Student: The target is Cytolysin Src-1-like, from a fish of the Percomorphaceae, possibly just one domain of it. The binder is a 68-residue minibinder.

Target sequence: MPAEFLPREPSATSTITGIMGNLLPTHRQCAVQINNNCTSYVLRNPRVYTDSGHCNEALTPTIGPSSDGHGLFMKTPYTARGAVGVFTYDLYNETTKRDDNKVAVMFSNPYDLNIYSNCFAVGIIDGNQPCDQSLYETMCYHTLEWFVRAQAGSYLTYSKGDVTISATMTDAYQVDLTVTVSSTVC

Starting binder: QLDISEEEVKKIVNQAKYAARTYNAKLLKSLYDYYMKKAKSDEDKLLVKDIFAEVIEEFLEEEEKKNQ

Here is the predicted structure of the unmutated complex.
């Protein structure tokens, strides 16, 4: 007897795949790319607060002028929680030797995109402001002059002084968050 | 109302993995339906769904490697 009687139901694998069709995708992540397009600023001393999930690949510790960095935040296995948090980089001005300000980036990639939406925010904060739960809650739930927030799929831009931050986030369960820091050269 | 502890999560994961690894789709579905009925809160229901989704996805990845 030919084994071709197996092709219509080749294994329990096909049946198990049918069961999975009613379940949500399992991966939730925020893959971060940071482009430092400044000529005089170094992005350094990254700090992270995660409200859910964890930092799976640490943020690049120092991102020099005209250089790029990366990081990865992921859902914690066997939880119904997404990848949500905030990170900061000190803005070190190589000309003045000062780091009075930080770039702040909030990301919110919830577990169930049928109920909630992916969102993100970018801003500039005082160098003494910590990266903590209060910073996350402010950037997630309030509207203040020092940051902008949008749903994924949007293009964000924020400027303070000679620094401009732009960012995009793809709208998926596994998102790409791209943040570009630029400065005016005088 | 079902209060799903970390110990209960491990139990559910092990039961679901056993069903998948023995190719017992009927048992896998019965386990899923059982825990979905026991879960009283929306949060616990989402957790049950995630547990089974993660177990199934891992199983399918392992099966794909075997068939390469």
């Amino acid at each position: 007897m030919p084994a071709e009687f197996l092709p219509r139901e080749p294994s329990a694998t096909s049946t198990i795949t049918g069961i999975m069709g009613n379940l949500l995708p399992t991966h939730r992540q925020c893959a971060v790319q940071i482009n430092n397009n400044c000529t005089s600023y170094v992005l350094r001393n990254p700090r992270v607060y995660t409200d859910s999930g964890h930092c799976n690949e640490a943020l690049t510790p120092t991102i020099g002028p005209s250089s790029d960095g990366h990081g990865l935040f992921m859902k914690t296995p066997y939880t119904a929680r997404g990848a949500v948090g905030v990170f900061t980089y000190d803005l070190y001005n190589e000309t003045t030797k000062r780091d009075d300000n930080k770039v702040a980036v909030m990301f919110s990639n919830p577990y169930d995109l049928n109920i909630y939406s992916n969102c993100f925010a970018v801003g500039i904060i005082d160098g003494n402001q910590p990266c903590d739960q209060s910073l996350y809650e402010t950037m997630c739930y309030h509207t203040l002059e020092w940051f902008v927030r949008a749903q994924a799929g949007s293009y964000l831009t924020y400027s303070k002084g000679d620094v401009t931050i732009s960012a995009t986030m793809t709208d998926a369960y596994q998102v790409d968050l791209t943040v570009t820091v630029s400065s005016t050269v005088c | 109302q079902l209060d799903i502890s970390e110990e209960e999560v491990k139990k559910i994961v092990n039961q679901a993995k056993y069903a998948a690894r023995t190719y017992n789709a009927k048992l896998l579905k019965s386990l899923y339906d059982y825990y979905m009925k026991k879960a009283k809160s929306d949060e616990d229901k989402l957790l049950v769904k995630d547990i089974f989704a993660e177990v199934i996805e891992e199983f399918l990845e392992e099966e794909e490697k075997k068939n390469q």

What is the site like?

Tutor: It includes a largely hydrophobic target helix, from A12 to L23, and loops around T26, Y78 and Y111. The binder meets it mainly with its third helix. Every structure and binding change here is a computational prediction, not an observation.

Student: What does E43→L + L46→G do to the starting design?

Tutor: It is expected to enhance affinity. On the binder's third helix, E43 has no steady contact, whereas leucine packs against target Y111 and D112 and makes a backbone hydrogen bond to Y111. G46 gives up the old leucine's packing on target A80 and Y111. Binder L47 gains a backbone bond to Y111, while binder D50 loses its hydrogen bonds to Y111 and T79. Removing an acid near D112 and making room at 46 may let the helix settle closer, though neither replacement is isolated. Both enter the baseline.

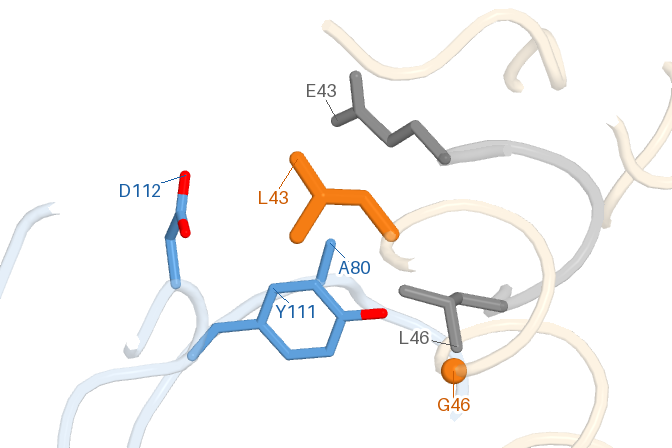
E43→L + L46→G beside target A80, Y111 and D112, with old side chains gray, new ones orange and target residues blue. Dashes in these pictures mark polar contacts in a single prediction; the text follows the consensus of the predictions, so the two can differ.

Student: How does A53→S + E54→D compare with that baseline?

Tutor: Predicted binding is much weaker, and the model finds no reliable placement for the binder. In the baseline's third helix, A53 only grazes target M20 and H27. E54 does far more: it forms a salt bridge with target K75, bonds to the Y78 backbone and packs against H27, P77 and Y78. The shorter aspartate may struggle to span these partners, but the serine could also be responsible. The baseline stays.

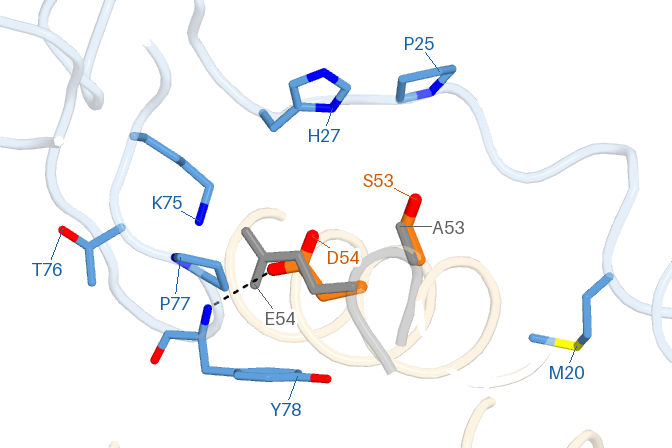
A53→S + E54→D near target M20, H27, K75, P77 and Y78.

Student: And Y32→F + I56→L?

Tutor: Predicted affinity decreases sharply, so neither is kept. F32, on the second helix, retains the tyrosine's contact with target L23 and adds M20. L56, on the third, holds M20 but loses the isoleucine's contact with I16. Farther away, binder D50 loses its salt bridge to K75, and L43 its backbone bond to Y111. Even similar hydrophobic side chains differ in shape, perhaps enough to shift the whole binder.

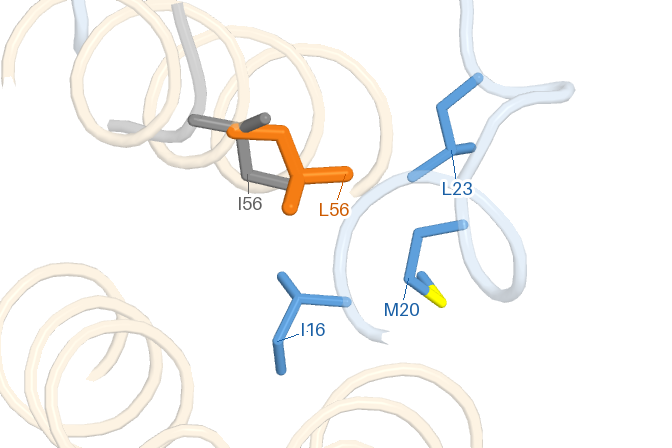
I56→L beside target I16, M20 and L23.

Student: What happens with A25→S + E57→H?

Tutor: The pair is expected to reduce affinity and is dropped. Serine at 25, on the second helix, rests against target T15 just as alanine does. On the third helix, E57 hydrogen-bonds to target H27, but histidine finds no lasting partner, and binder E54 also slips off H27. New contacts with target T26 appear, yet the lost hold on H27 may matter more.

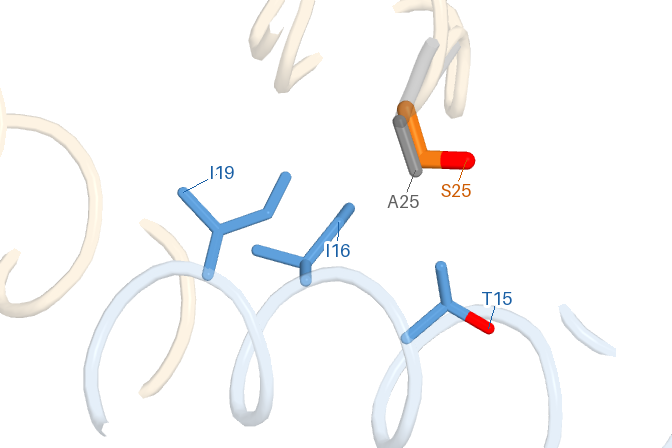
A25→S near target T15, I16 and I19.

Student: Next comes a single replacement, S30→D.

Tutor: The design is much less likely to bind, by the model, so serine stays. Neither residue at this second-helix position touches the target steadily, but binder E54 and E57 both lose contact with target H27. Aspartate is generally unfavorable in the middle of a helix and might disturb the binder's shape. That is an inference, since no direct contact explains the result.

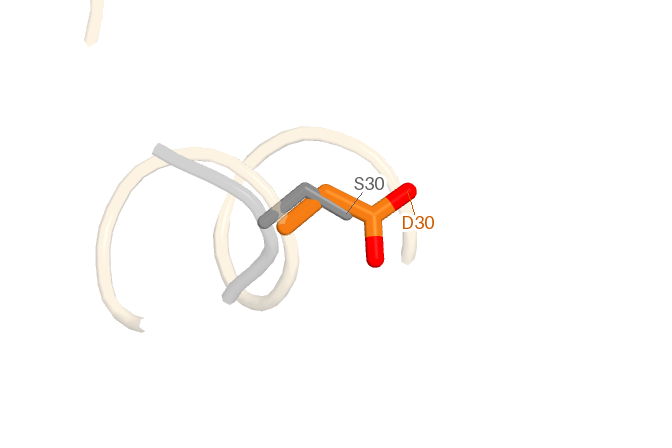
S30→D, with no target residue close enough to be drawn.

Student: What about R21→K?

Tutor: Predicted affinity increases, and K21 joins the baseline. The position lies on the first helix, where neither arginine nor lysine makes a steady target contact. Both are positively charged, and the contacts do not explain the gain.

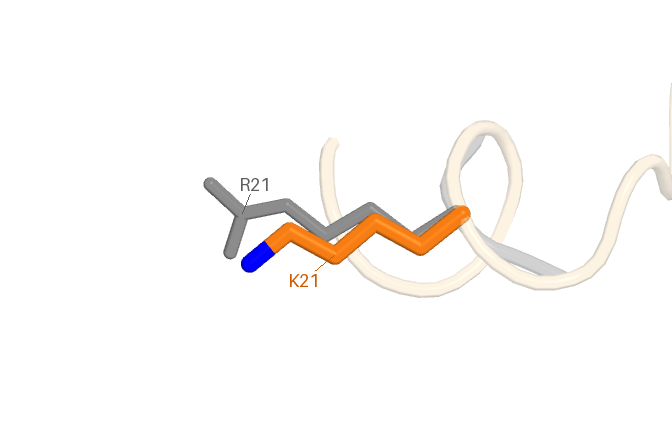
R21→K, with no target residue near enough to appear.

Student: How does V13→S fare in the following round?

Tutor: It is predicted to be highly damaging, and valine remains. From the first helix, both side chains touch target Y78, but serine is smaller and polar, probably a poorer cover for an aromatic ring. The third helix also trades contacts: it gains some at target T26, while L43 loses its backbone bond to Y111, L47 leaves T79, and D50 loses its salt bridge to K75. One small replacement seems able to unsettle distant contacts.

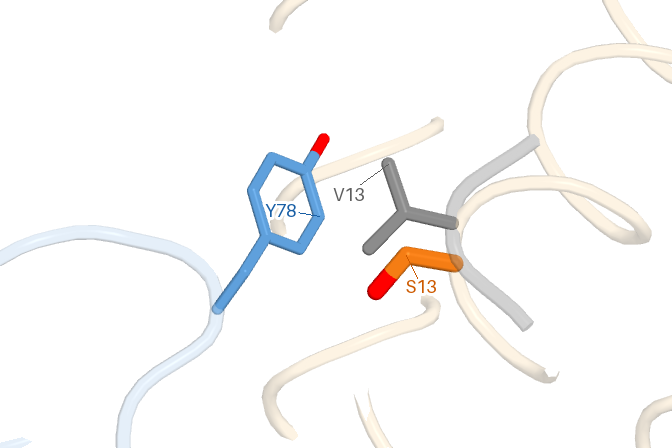
V13→S beside target Y78.

Student: What is the prediction for V55→R + I56→W?

Tutor: The pair is expected to reduce affinity greatly, and no dependable complex emerges. In the baseline, these third-helix neighbors serve two patches: V55 lies against target Y78, and I56 against I16, I19 and M20. A long, charged arginine and a bulky tryptophan may not fit spaces suited to compact hydrophobic residues. Both are discarded.

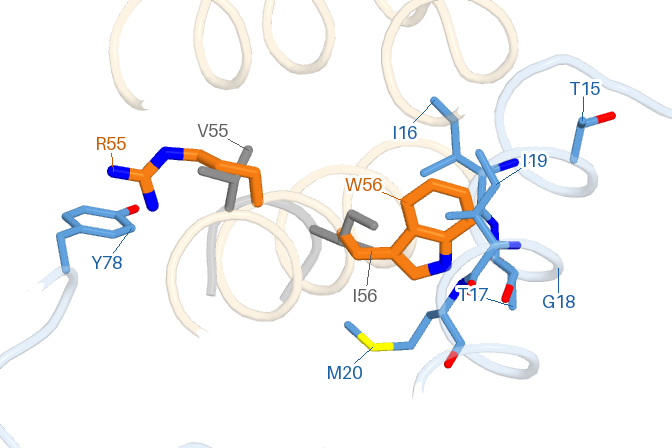
V55→R + I56→W laid onto the earlier design's pose, near target I16, I19, M20 and Y78.

Student: And L47→F + E54→F?

Tutor: Predicted binding is far weaker, with the binder's position left uncertain, so the baseline stands. L47, on the third helix, normally packs against target T79 and A80 and bonds to Y111 through its backbone. A ring could crowd that spot. At 54, phenylalanine can supply neither the charge for target K75 nor a side-chain hydrogen bond to the Y78 backbone. Either replacement could account for the drop.

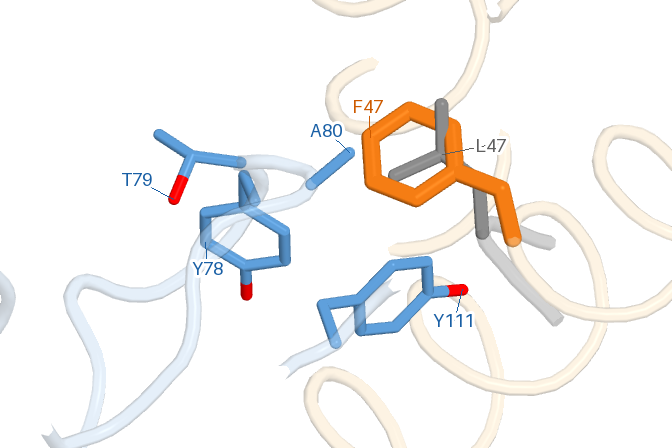
L47→F near target Y78, T79, A80 and Y111.

Student: What does A20→Y do?

Tutor: Predicted affinity decreases, and alanine is retained. On the first helix, A20 only brushes target I16, while tyrosine packs against it. However, binder F59 loses I16, I56 loses I19, and K17 loses Y78. The large ring appears to gain its own contact by displacing others.

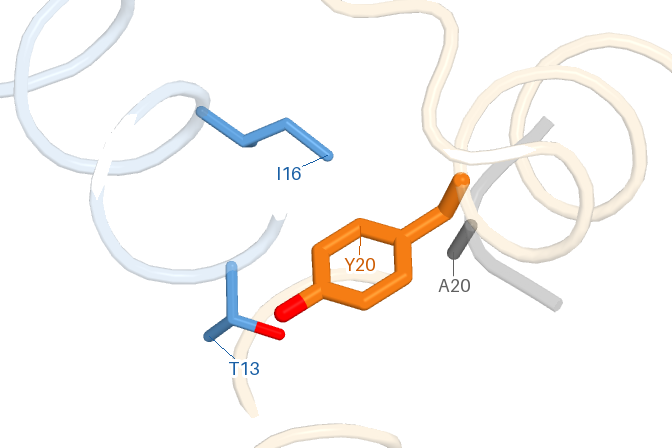
A20→Y beside target T13 and I16.

Student: How about F59→L + L60→A?

Tutor: This variant is less likely to bind, by the model, and is set aside. Late in the third helix, F59 rests on target I16, whereas leucine meets T13 instead. L60 skims T13 and T17, and alanine skims only T13. Binder E57 also loses its packing on M20, and D50 its salt bridge to K75. The smaller side chains probably cover the target helix less well.

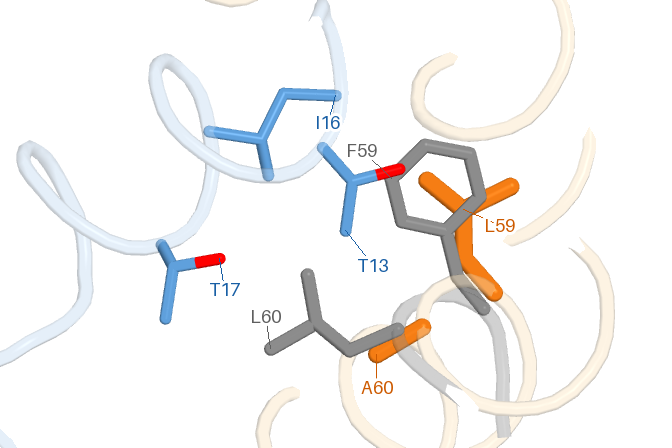
F59→L + L60→A near target T13, I16 and T17.

Student: What comes of L43→V + E63→T?

Tutor: The pair is predicted to be very damaging and is not adopted. Valine still touches target Y111, but lacks the leucine's backbone bond to it and its packing on D112. At the other end of the third helix, both residues at 63 hardly reach target T13. The contacts point toward valine being too short, although both new residues branch close to the backbone and could also weaken the helix.

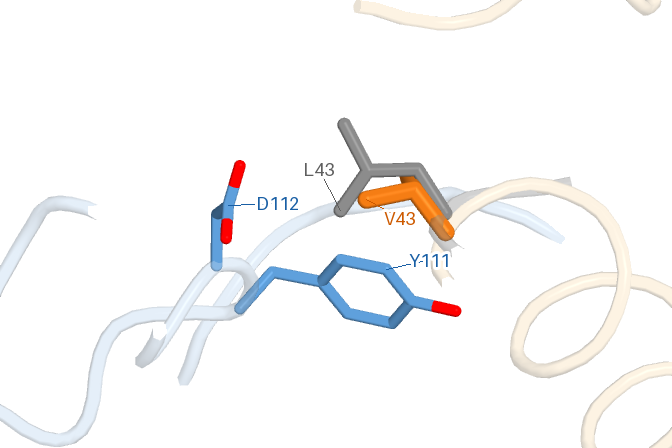
L43→V beside target Y111 and D112.

Student: And L43→F + A53→S?

Tutor: Predicted affinity falls steeply, leaving the baseline unchanged. Phenylalanine packs against target Y111 and D112, yet the backbone bond to Y111 disappears, as does the salt bridge from binder D50 to K75. S53, like alanine, makes only glancing contact around target M20 and L23. Leucine's shape may matter more than bulk, but S53 now features in two poor variants and cannot be cleared.

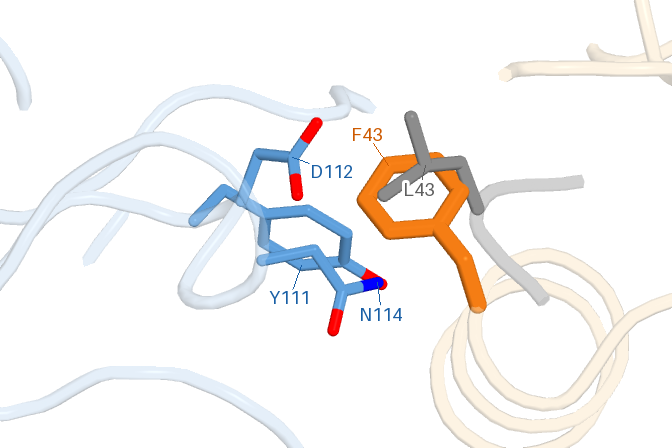
L43→F near target Y111, D112 and N114.

Student: What about K17→E + L43→E?

Tutor: Binding is predicted to be much weaker, with no trustworthy arrangement of the two chains, so neither carries forward. In the baseline, first-helix K17 lies against target Y78, and glutamate reverses its charge. E43 puts an acid back near target D112, where leucine packs. Repulsion is plausible, but the starting design docks with E43 in the model, so that residue alone need not prevent a complex.

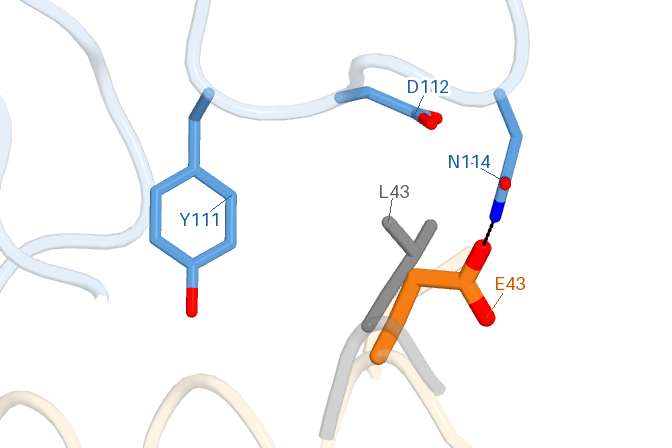
L43→E near target Y111, D112 and N114.

Student: How does the round with E54→D + I56→N turn out?

Tutor: It is expected to reduce affinity markedly, and the baseline holds. D54 keeps the salt bridge to target K75 and the bond to the Y78 backbone, so aspartate can reach them, though it loses H27. Polar N56 touches T17 and M20 but abandons hydrophobic I16 and I19. Binder L43 again loses its bond to Y111, and D50 its salt bridge. Lost hydrophobic packing is a plausible cause, with the shorter acid perhaps contributing.

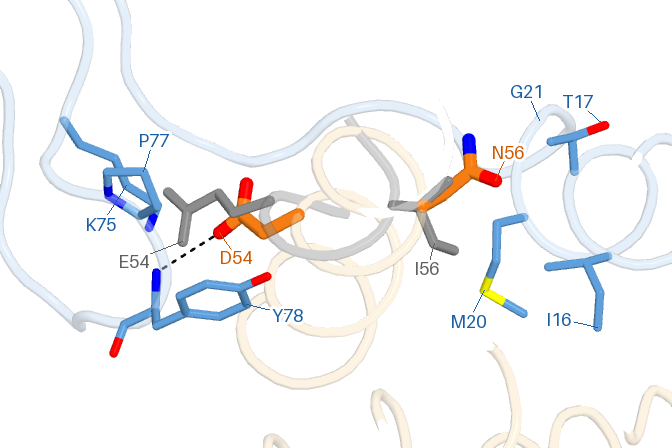
E54→D + I56→N near target I16, T17, M20, K75, P77 and Y78.

Student: And Q15→E + Y23→K?

Tutor: The pair is predicted to be advantageous and enters the baseline. Position 15, on the first helix, has no steady target contact either way. In the following loop, Y23 packs against target A12, while lysine only grazes A12, T13 and I16. The gain appears at binder K49, which now packs on L23 and hydrogen-bonds to the backbones of L23 and L24. Lysine suits the exposed carbonyls at a helix end. Removing the tyrosine may allow this fit, but the credit cannot be divided.

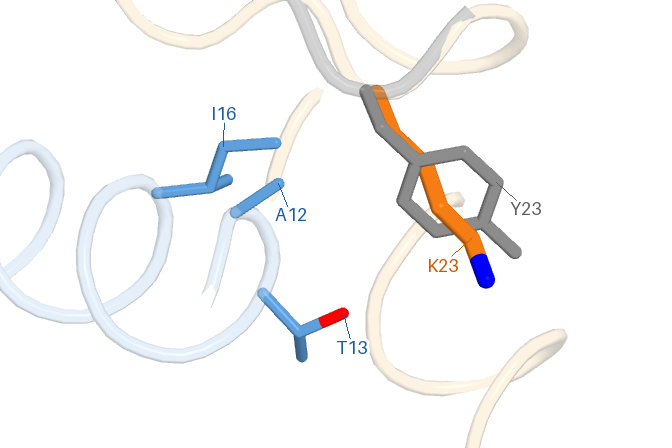
Y23→K beside target A12, T13 and I16.

Student: Which design is best overall?

Tutor: This baseline, carrying Q15→E + R21→K + Y23→K + E43→L + L46→G. Its predicted binding is far stronger than the starting design's, and its modelled interface is confident.

Final binder: QLDISEEEVKKIVNEAKYAAKTKNAKLLKSLYDYYMKKAKSDLDKGLVKDIFAEVIEEFLEEEEKKNQ

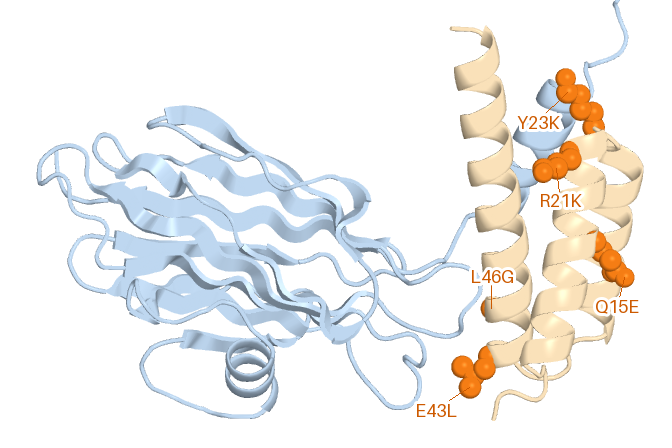
The whole final complex, with the target pale blue, the binder pale orange and side chains that differ from the start as orange spheres.

Student: So what does this target want from a binder?

Tutor: The predictions favor closely fitted hydrophobic side chains in three places. Binder L28, Y32, I56 and F59 cover target I16, I19, M20 and L23. Binder V9, V13, I51 and V55 surround target Y78. Binder L43 and L47, accompanied by the small G46, meet target Y111, with backbone hydrogen bonds adding to their packing.

Between these patches, they favor polar partners: acidic D50 and E54 for target K75, E57 for H27, and K49 for the backbone of L23 and L24.

They disfavor serine at binder position 13, a large ring at 20 and aspartate at 30. Variants that replace L43, E54 or I56 also consistently lose predicted affinity, though always with a second replacement present. Avoid judging a replacement by its own contacts alone, since the modelled gains and losses often appear elsewhere along the interface.